Side chains at the interface of a minibinder and an SRPBCC domain protein

The target is an SRPBCC domain-containing protein from Gammaproteobacteria: MEFFAEIQNVDLDADGLKHLLKIENLASLCDSISTVVSHGEDGGVMFCIWGEFEVRRDEIRYGVRFSLPNCPNALAWTVTFDEASKSAVIHCTIDRKEHDEDFVASIREFVDGWSEGILKASRNNT

The starting design is a minibinder of 85 residues: NRYPKLEKKIKKALRKLFKENADFFKALGLDQVSYTKRFINSPEFKEFVKTASKEKLQEFLDYLQSGEDPTPFDVFRMFMKLVKQ

Here is the predicted structure of the unmutated complex.
Amino acid sequence: MEFFAEIQNVDLDADGLKHLLKIENLASLCDSISTVVSHGEDGGVMFCIWGEFEVRRDEIRYGVRFSLPNCPNALAWTVTFDEASKSAVIHCTIDRKEHDEDFVASIREFVDGWSEGILKASRNNT
Amino acid sequence: NRYPKLEKKIKKALRKLFKENADFFKALGLDQVSYTKRFINSPEFKEFVKTASKEKLQEFLDYLQSGEDPTPFDVFRMFMKLVKQ
């Protein structure tokens, strides 16, 4: 399953997003992440709406990819900057085909839950 | 602790609610026991019970004990809402 969100009017570029989107910042950036339990440059542990998970961070050409290596649903997402539209794009994938309404709603909410945190952090980047 | 009896009631209500929803977690491939442990022992939950007003703590307890039968994800959403106010 795939989920998309677009955050308009982001006052950053791809390098700015890479700087912002570090594991240590996840709880302030996403409404569905309560706690960063531990962090390093490329890995950490977080507590989110689905529970406690290891999280890995990989830089990609226009942003960052996060993945949960111990998640039974293989949840992963990217945050990328689209220069043409001046927007950040959230793309989330899971390896689950079941249509549990509350679970699907939680993923939609997760994907939509980055906009306030990213926009606030982009405006405070001075 | 400012309100230790209220904190104890909240923890008891959380454990009961998550245990009663064990099938919800199992259906999603999630671990109810570890979810309960992490929630209650999280720095955010500890800070909430230490610093929140009595009114906010009572609001959360009332929510957990409501007849509305909230799901574990609803509990997480309400908690995050109260913490971020």
């Amino acid at each position: 399953m795939e989920f998309f969100a677009e955050i308009q009017n982001v006052d950053l570029d791809a390098d700015g997003l890479k700087h912002l989107l570090k594991i240590e910042n996840l709880a302030s950036l996403c409404d569905s992440i309560s706690t960063v339990v531990s962090h390093g440059e490329d890995g950490g542990v977080m507590f989110c709406i689905w529970g406690e998970f290891e999280v890995r961070r990989d830089e990609i050409r226009y942003g960052v990819r996060f993945s949960l290596p111990n998640c039974p649903n293989a949840l992963a997402w990217t945050v990328t900057f689209d220069e043409a539209s001046k927007s950040a794009v959230i793309h989330c994938t899971i390896d689950r085909k079941e249509h549990d309404e509350d679970f699907v709603a939680s993923i939609r909410e997760f994907v939509d839950g980055w906009s306030e945190g990213i926009l606030k952090a982009s405006r405070n980047n001075t | 602790n400012r309100y230790p009896k209220l904190e104890k009631k909240i923890k008891k209500a959380l454990r009961k609610l998550f245990k009663e929803n064990a099938d919800f977690f199992k259906a999603l491939g999630l671990d109810q026991v570890s979810y309960t442990k992490r929630f209650i022992n999280s720095p955010e939950f500890k800070e909430f019970v230490k610093t929140a007003s009595k009114e906010k703590l009572q609001e959360f307890l009332d929510y957990l004990q409501s007849g509305e039968d909230p799901t574990p994800f609803d509990v997480f959403r309400m908690f995050m809402k109260l913490v971020k106010q």

The site centres on target residues F47 to F53, a largely hydrophobic stretch of strand and loop. Around it lie the polar segment D31 to T35 and an acidic region carrying D100, D102 and E109. The binder meets this surface mainly with helices 1, 2, 3 and 5. Every structure and outcome here is computed, and none is measured. Each trial edits the running best, which at first is the starting design.

Trial 1. Binder F76, in helix 5, lies against target S32, S34, F47, C48 and I49. How would you categorise F76->Y: predicted to enhance affinity, reduce it or leave it alone?

Result: Affinity-reducing, by prediction. The tyrosine keeps those neighbours and adds hydrogen bonds to target S32 and S34. These may not repay the cost of taking its hydroxyl out of water.

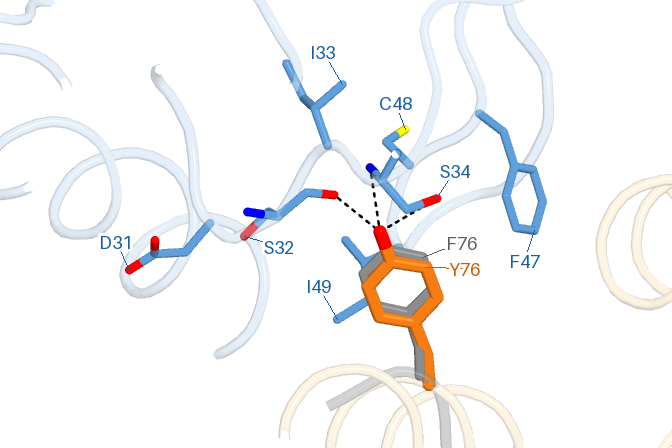
F76->Y, with the old side chain gray, the new one orange, and target residues including S32, S34 and F47 blue. Only one of the repeated predictions is pictured each time, with dashes for its possible hydrogen bonds; the discussion ignores those that don't recur across predictions.

Trial 2. In helix 2, binder Y35 covers target F47, I49, W50 and G51 and hydrogen-bonds to the I49 backbone, while binder R38 forms a salt bridge with target E52. A colleague expects Y35->S with R38->H to bind more poorly than the running best. Do you agree?

Result: Yes, predicted binding is far weaker. The binder cannot be placed reliably. Lost aromatic surface and charge are possible causes, but the edits cannot be separated.

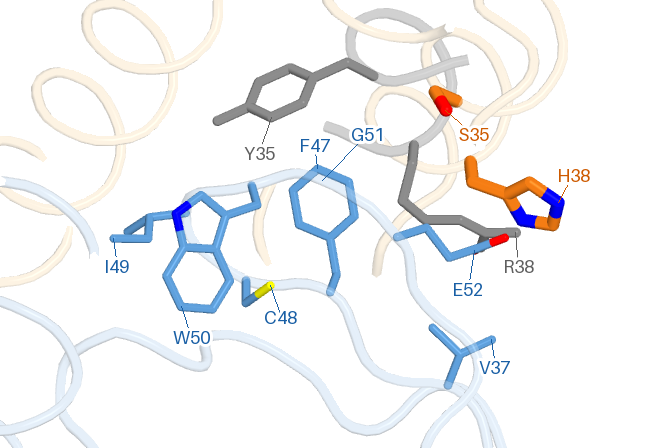
Y35->S and R38->H beside target F47, I49, W50 and E52.

Trial 3. Besides pairing with target E52, binder R38 touches target V37 and F47. What consequence does R38->M alone have?

Result: Essentially none for predicted binding. Methionine stays against target F47 and E52 without the salt bridge, which suggests that this charge pair contributes little. The edit is not kept.

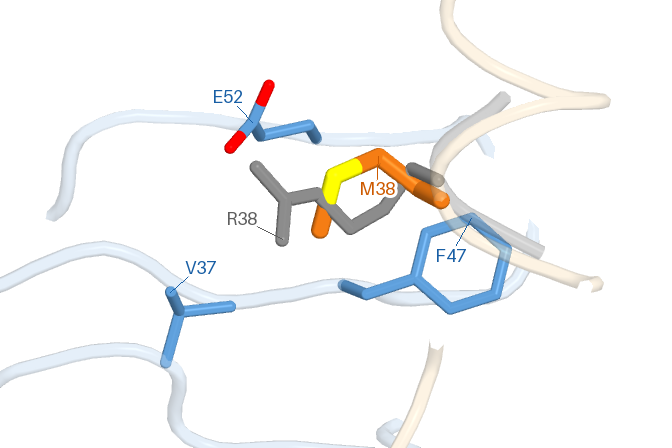
R38->M beside target V37, F47 and E52.

Trial 4. Binder M80, in helix 5, rests on target S34. Does M80->Y represent an improvement?

Result: No, a large predicted regression. No dependable arrangement of the complex emerges. Perhaps a rigid ring cannot fit where flexible methionine does.

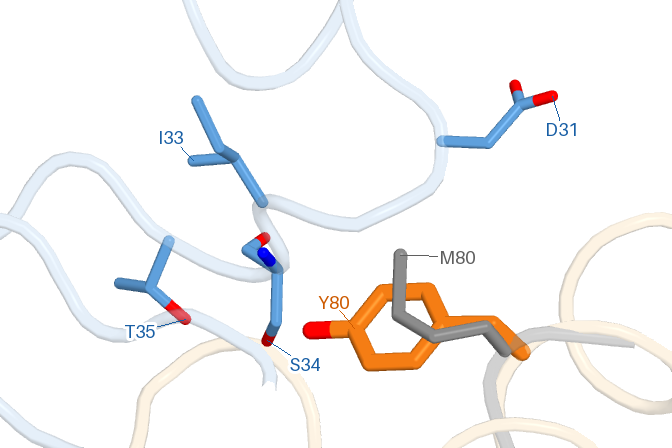
M80->Y, laid onto the earlier design's pose, near target D31, I33, S34 and T35.

Trial 5. Binder F39, in helix 2, and F76 both touch target F47. Is F39->W with F76->L expected to be affinity-enhancing, affinity-reducing or neutral?

Result: Strongly affinity-reducing in the prediction, with the binder's position left uncertain. Enlarging one side chain while shrinking the other may spoil the fit around target F47, though either edit could be responsible.

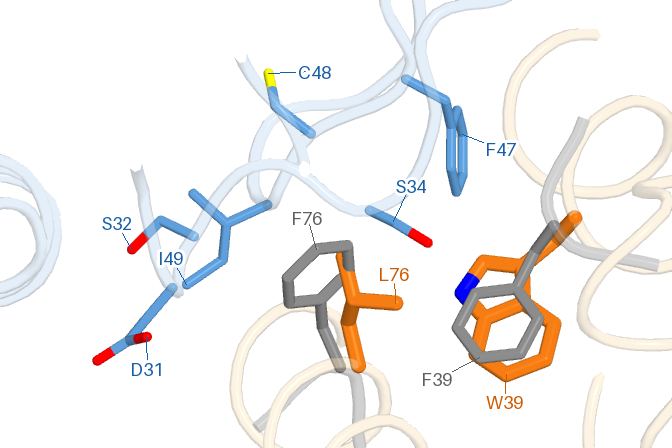
F39->W and F76->L near target S34, F47 and I49.

Trial 6. The backbone of binder A27, in helix 1, hydrogen-bonds to target R96, and binder Y35 sits on the hydrophobic centre. Is it true that A27->L with Y35->T should bind more poorly in the prediction?

Result: Yes, computed binding is far poorer. The modelled complex is too uncertain to supply contacts, so it cannot tell us which edit matters.

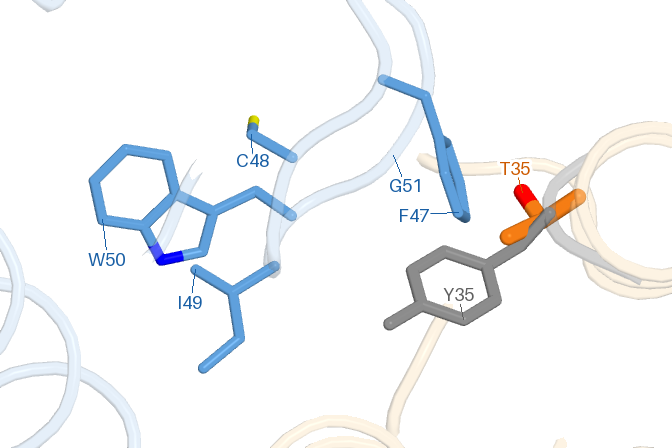
Y35->T, laid onto the earlier design's pose, near target F47, I49 and W50.

Trial 7. Binder E7, in helix 1, has no lasting contact with the target. Binder E44, in helix 3, touches target S34 and hydrogen-bonds to target T35. What follows from E7->D with E44->L?

Result: Predicted binding becomes stronger, and both edits enter the running best. Binder D7 stays out of the interface, while L44 rests on target S34 without the hydrogen bond. Removing a charge from the interface may help, but neither edit is tested alone.

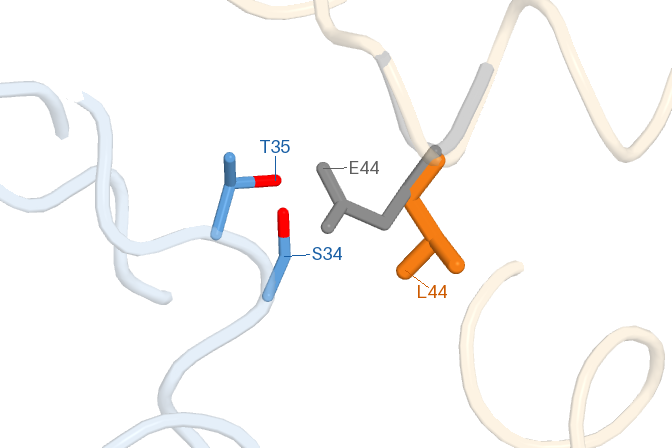
E44->L beside target S34 and T35.

Trial 8. In the running best, binder A27 only grazes target R96. Is A27->K an improvement?

Result: Yes, a predicted improvement, and it is carried forward. The lysine forms salt bridges with target D100 and D102. Binder F24 also settles against target D102, and binder L28 against target D100. A long, positive side chain probably draws helix 1 toward this acidic patch.

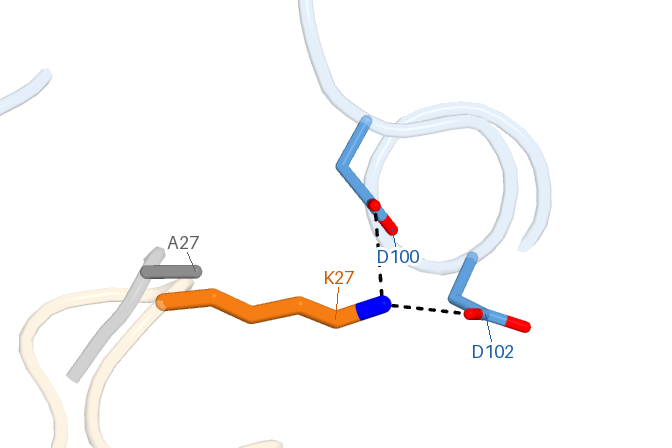
A27->K beside target D100 and D102.

Trial 9. Binder L28, in helix 1, touches target D100 and F103, while binder M78, in helix 5, has no regular partner on the target. How would you classify L28->N with M78->F?

Result: Predicted to reduce affinity. Binder N28 hydrogen-bonds to target D100 and still meets F103, as binder F73 now does too, but binder K27 loses its bridge to target D102. Binder F78 stays off the target, yet could disturb the binder's own packing. The cause is unresolved.

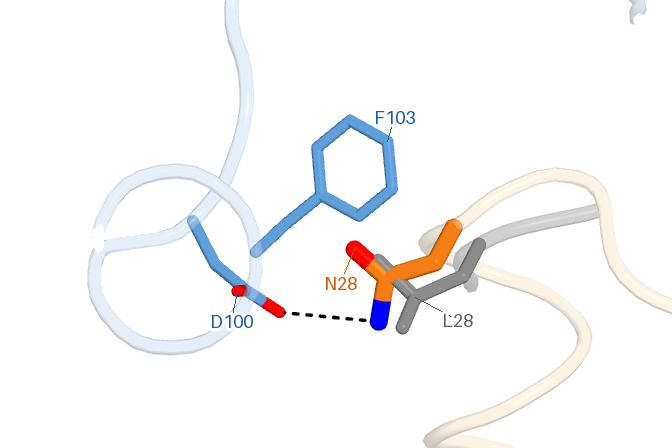
L28->N beside target D100 and F103.

Trial 10. Binder L30, in a loop, leans on target W50. Binder R77, in helix 5, lies along target I49 and pairs with target E109. My colleague expects weaker predicted binding from L30->G with R77->N. What is your opinion?

Result: The prediction sides with my colleague. Glycine lets go of target W50, asparagine scarcely reaches I49 or E109, and helix 1 loses some hold on the acidic patch. Both replacements seem too short, although their shares are unknown.

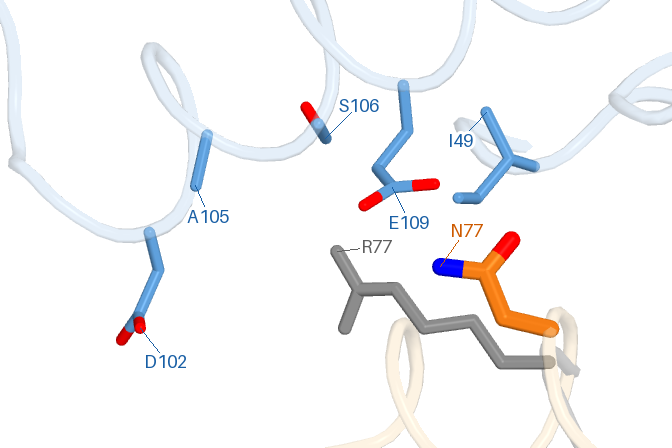
R77->N near target I49, D102, S106 and E109.

Trial 11. The ring of binder F76 spans target S32, S34 and F47 to I49. What does F76->Q do?

Result: Modelled binding becomes weaker. Glutamine only brushes target F47 and I49, and binder Y35 and R77 both lose their packing against target I49. The nonpolar ring appears to help seat its neighbours as well.

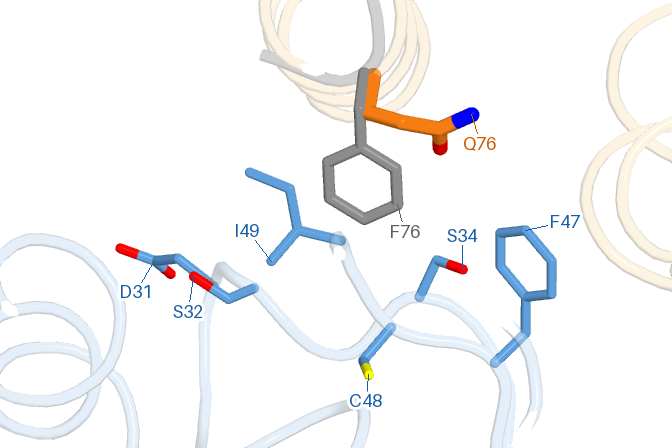
F76->Q near target S32, S34, F47 and I49.

Trial 12. Binder R38 touches target F47 and pairs with E52, while binder S42, in a loop, hardly reaches target S34 and T35. Does R38->G with S42->Q improve on the running best?

Result: Yes, predicted binding improves, and both edits are kept. Binder Q42 hydrogen-bonds to target S34 and lies against T35 and F47, while glycine gives up the salt bridge. The backbone of binder L28 gains hydrogen bonds to target N73 and R96. Glutamine's reach plausibly outweighs a dispensable charge pair, but the gain belongs to the edits jointly.

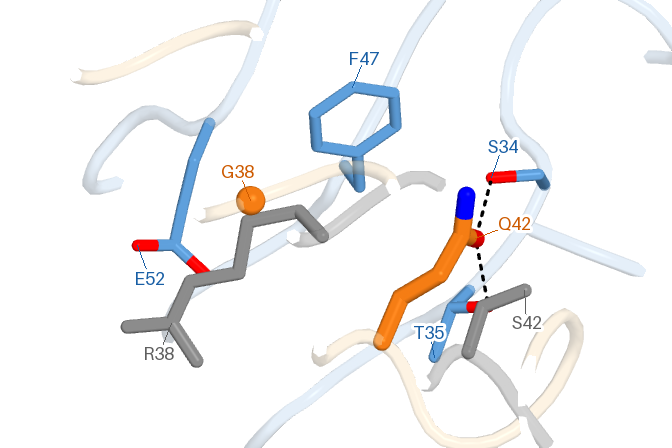
R38->G and S42->Q near target S34, T35, F47 and E52.

Trial 13. Binder L44 touches target S34, and binder F73, in helix 5, sits among target I49, W50, D102 and S106. In which category does L44->P with F73->D belong?

Result: Strongly affinity-reducing, as computed. Proline shifts to target T35, and aspartate retains only target I49. Binder R77 gains a hydrogen bond to target S32, but helix 1 loses contacts. A carboxylate likely suits this greasy, acid-bordered spot poorly, and proline may also distort helix 3.

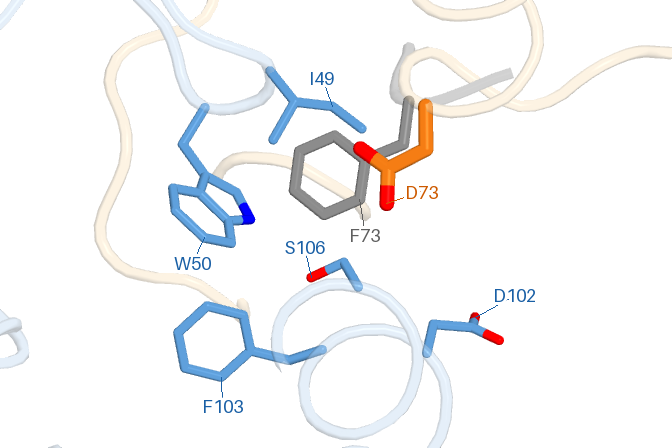
F73->D near target I49, W50, D102 and S106.

Trial 14. Binder Y35 still covers the hydrophobic centre and bonds to the backbone of target I49, and binder L44 rests on target S34. Is my colleague justified in expecting poorer binding from Y35->T with L44->N?

Result: No, predicted binding is comparable, and the running best stands. Threonine keeps target F47 and G51, asparagine hydrogen-bonds to the side chain and backbone of target S34, and binder K27 loses its packing against target D100. The new bonds may offset the missing ring, or this design may simply tolerate threonine.

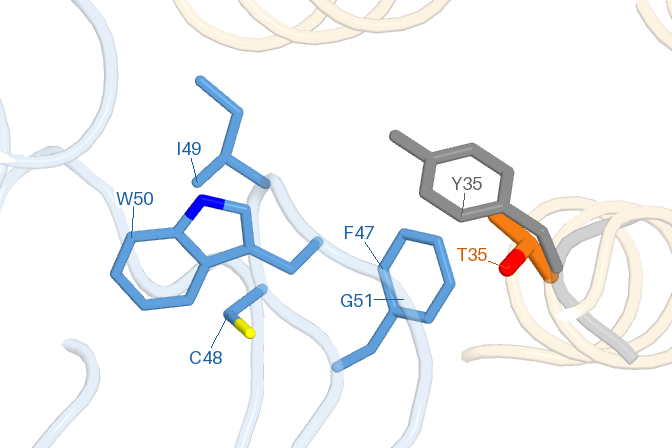
Y35->T near target F47, I49, W50 and G51.

Trial 15. Binder L28 touches target D100 and F103, and its backbone bonds to target N73 and R96. What consequence does L28->N have by itself?

Result: Predicted binding is about unchanged, and leucine stays. Asparagine keeps the packing and adds a hydrogen bond to target D100, perhaps balancing the loss of the bond to target R96 and of binder K27's bridge to target D102. This casts suspicion on M78->F in trial 9, although the running best has since changed.

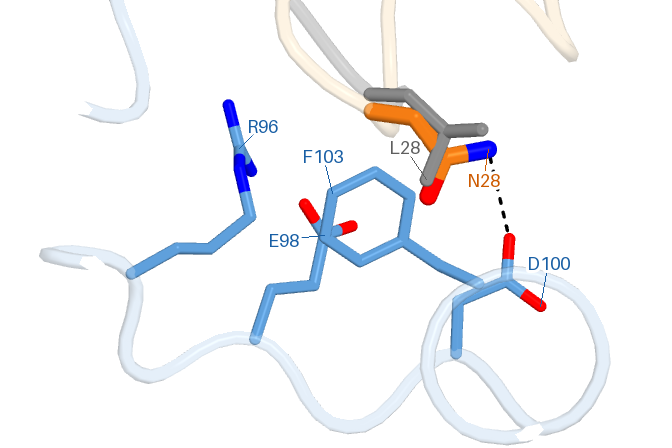
L28->N near target R96, D100 and F103.

Trial 16. Consider again binder Y35, spread over target F47, I49, W50 and G51. Is Y35->R an improvement?

Result: No, a large regression in predicted binding. Arginine merely skims target F47, and binder F24 and K27 lose contacts at the acidic patch. A charged group is probably a poor match for this nonpolar surface.

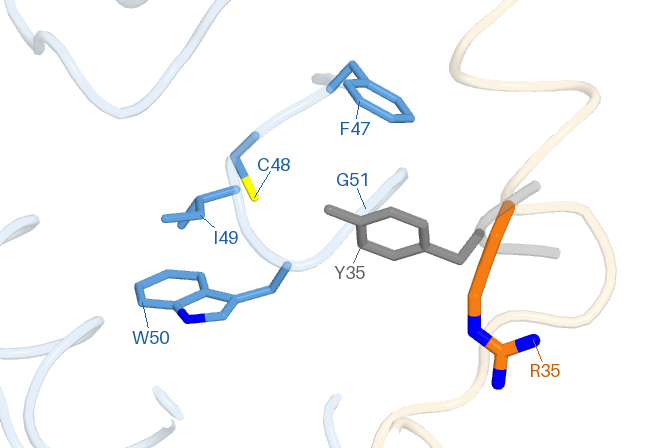
Y35->R near target F47, I49, W50 and G51.

Trial 17. Binder L30 touches target W50, and binder F76 reaches from target S32 and S34 across to F47, C48 and I49. How would you categorise L30->V with F76->I?

Result: Affinity-reducing, by prediction. Valine hardly meets target W50, isoleucine keeps only F47 and I49, and binder L28, Y35 and F73 also lose contacts. Both replacements are hydrophobic, so reach and shape seem to matter too.

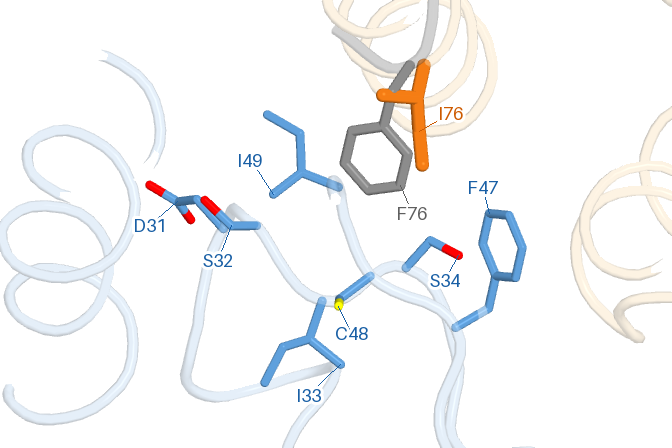
F76->I near target S32, S34, F47 and I49.

Trial 18. Binder K84, in helix 5, forms a salt bridge with target D31, and binder Y35 lies over target F47 and I49 to G51. Would you share a colleague's expectation that Y35->L with K84->L binds more poorly?

Result: Yes, predicted binding is far weaker. Binder L35 keeps only target F47 and G51, L84 leaves the target, and K27 loses its salt bridges. Threonine keeps the same partners in trial 14 with no overall loss, so the missing tyrosine contacts may not be the whole explanation. The lost charge pairs may contribute.

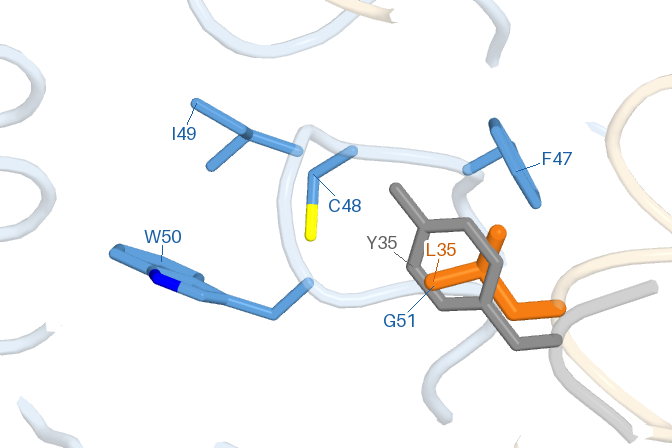
Y35->L near target F47, I49, W50 and G51.

The overall best is the design from trial 12, which carries E7->D, A27->K, R38->G, S42->Q and E44->L and is predicted to bind far better than the start: NRYPKLDKKIKKALRKLFKENADFFKKLGLDQVSYTKGFINQPLFKEFVKTASKEKLQEFLDYLQSGEDPTPFDVFRMFMKLVKQ

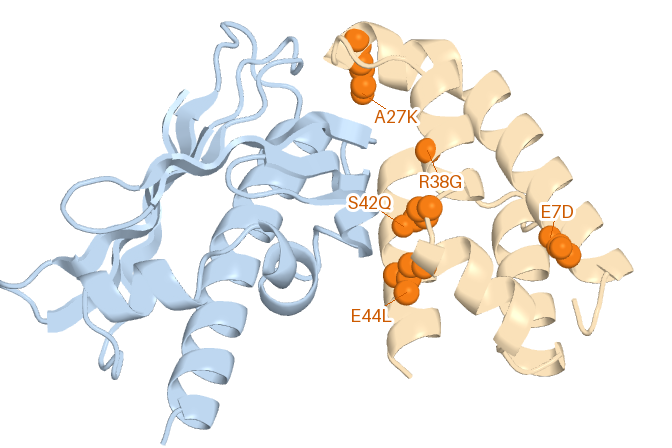
The final complex, with the target pale blue, the binder pale orange and side chains that differ from the start as orange spheres.

What, then, does this target want? At its hydrophobic centre, around F47, I49 and W50, the predictions favor an aromatic cluster of binder Y35, F39, F73 and F76, supported by L30. The evidence is clearest for phenylalanine at 76, where tyrosine and glutamine each fare worse on their own. Tyrosine is the safest choice at 35, although threonine is tolerated alongside binder N44.

Around that centre, the predictions favor long, positive side chains facing the target's acids: binder K27 at target D100 and D102, binder R77 at target E109, and binder K84 at target D31. Only K27 is tested alone. Near target S34 and T35, they favor binder Q42, L44 and the flexible M80, while a salt bridge from binder position 38 appears unnecessary.

The predictions argue against arginine at binder position 35, polar groups at 76 and a bulky ring at 80. Less directly, through paired edits, they also discourage an acid at 73 and shorter side chains at 30, 76 and 77. An added hydrogen bond does not by itself promise better predicted binding, so judge each edit by what happens across the whole interface.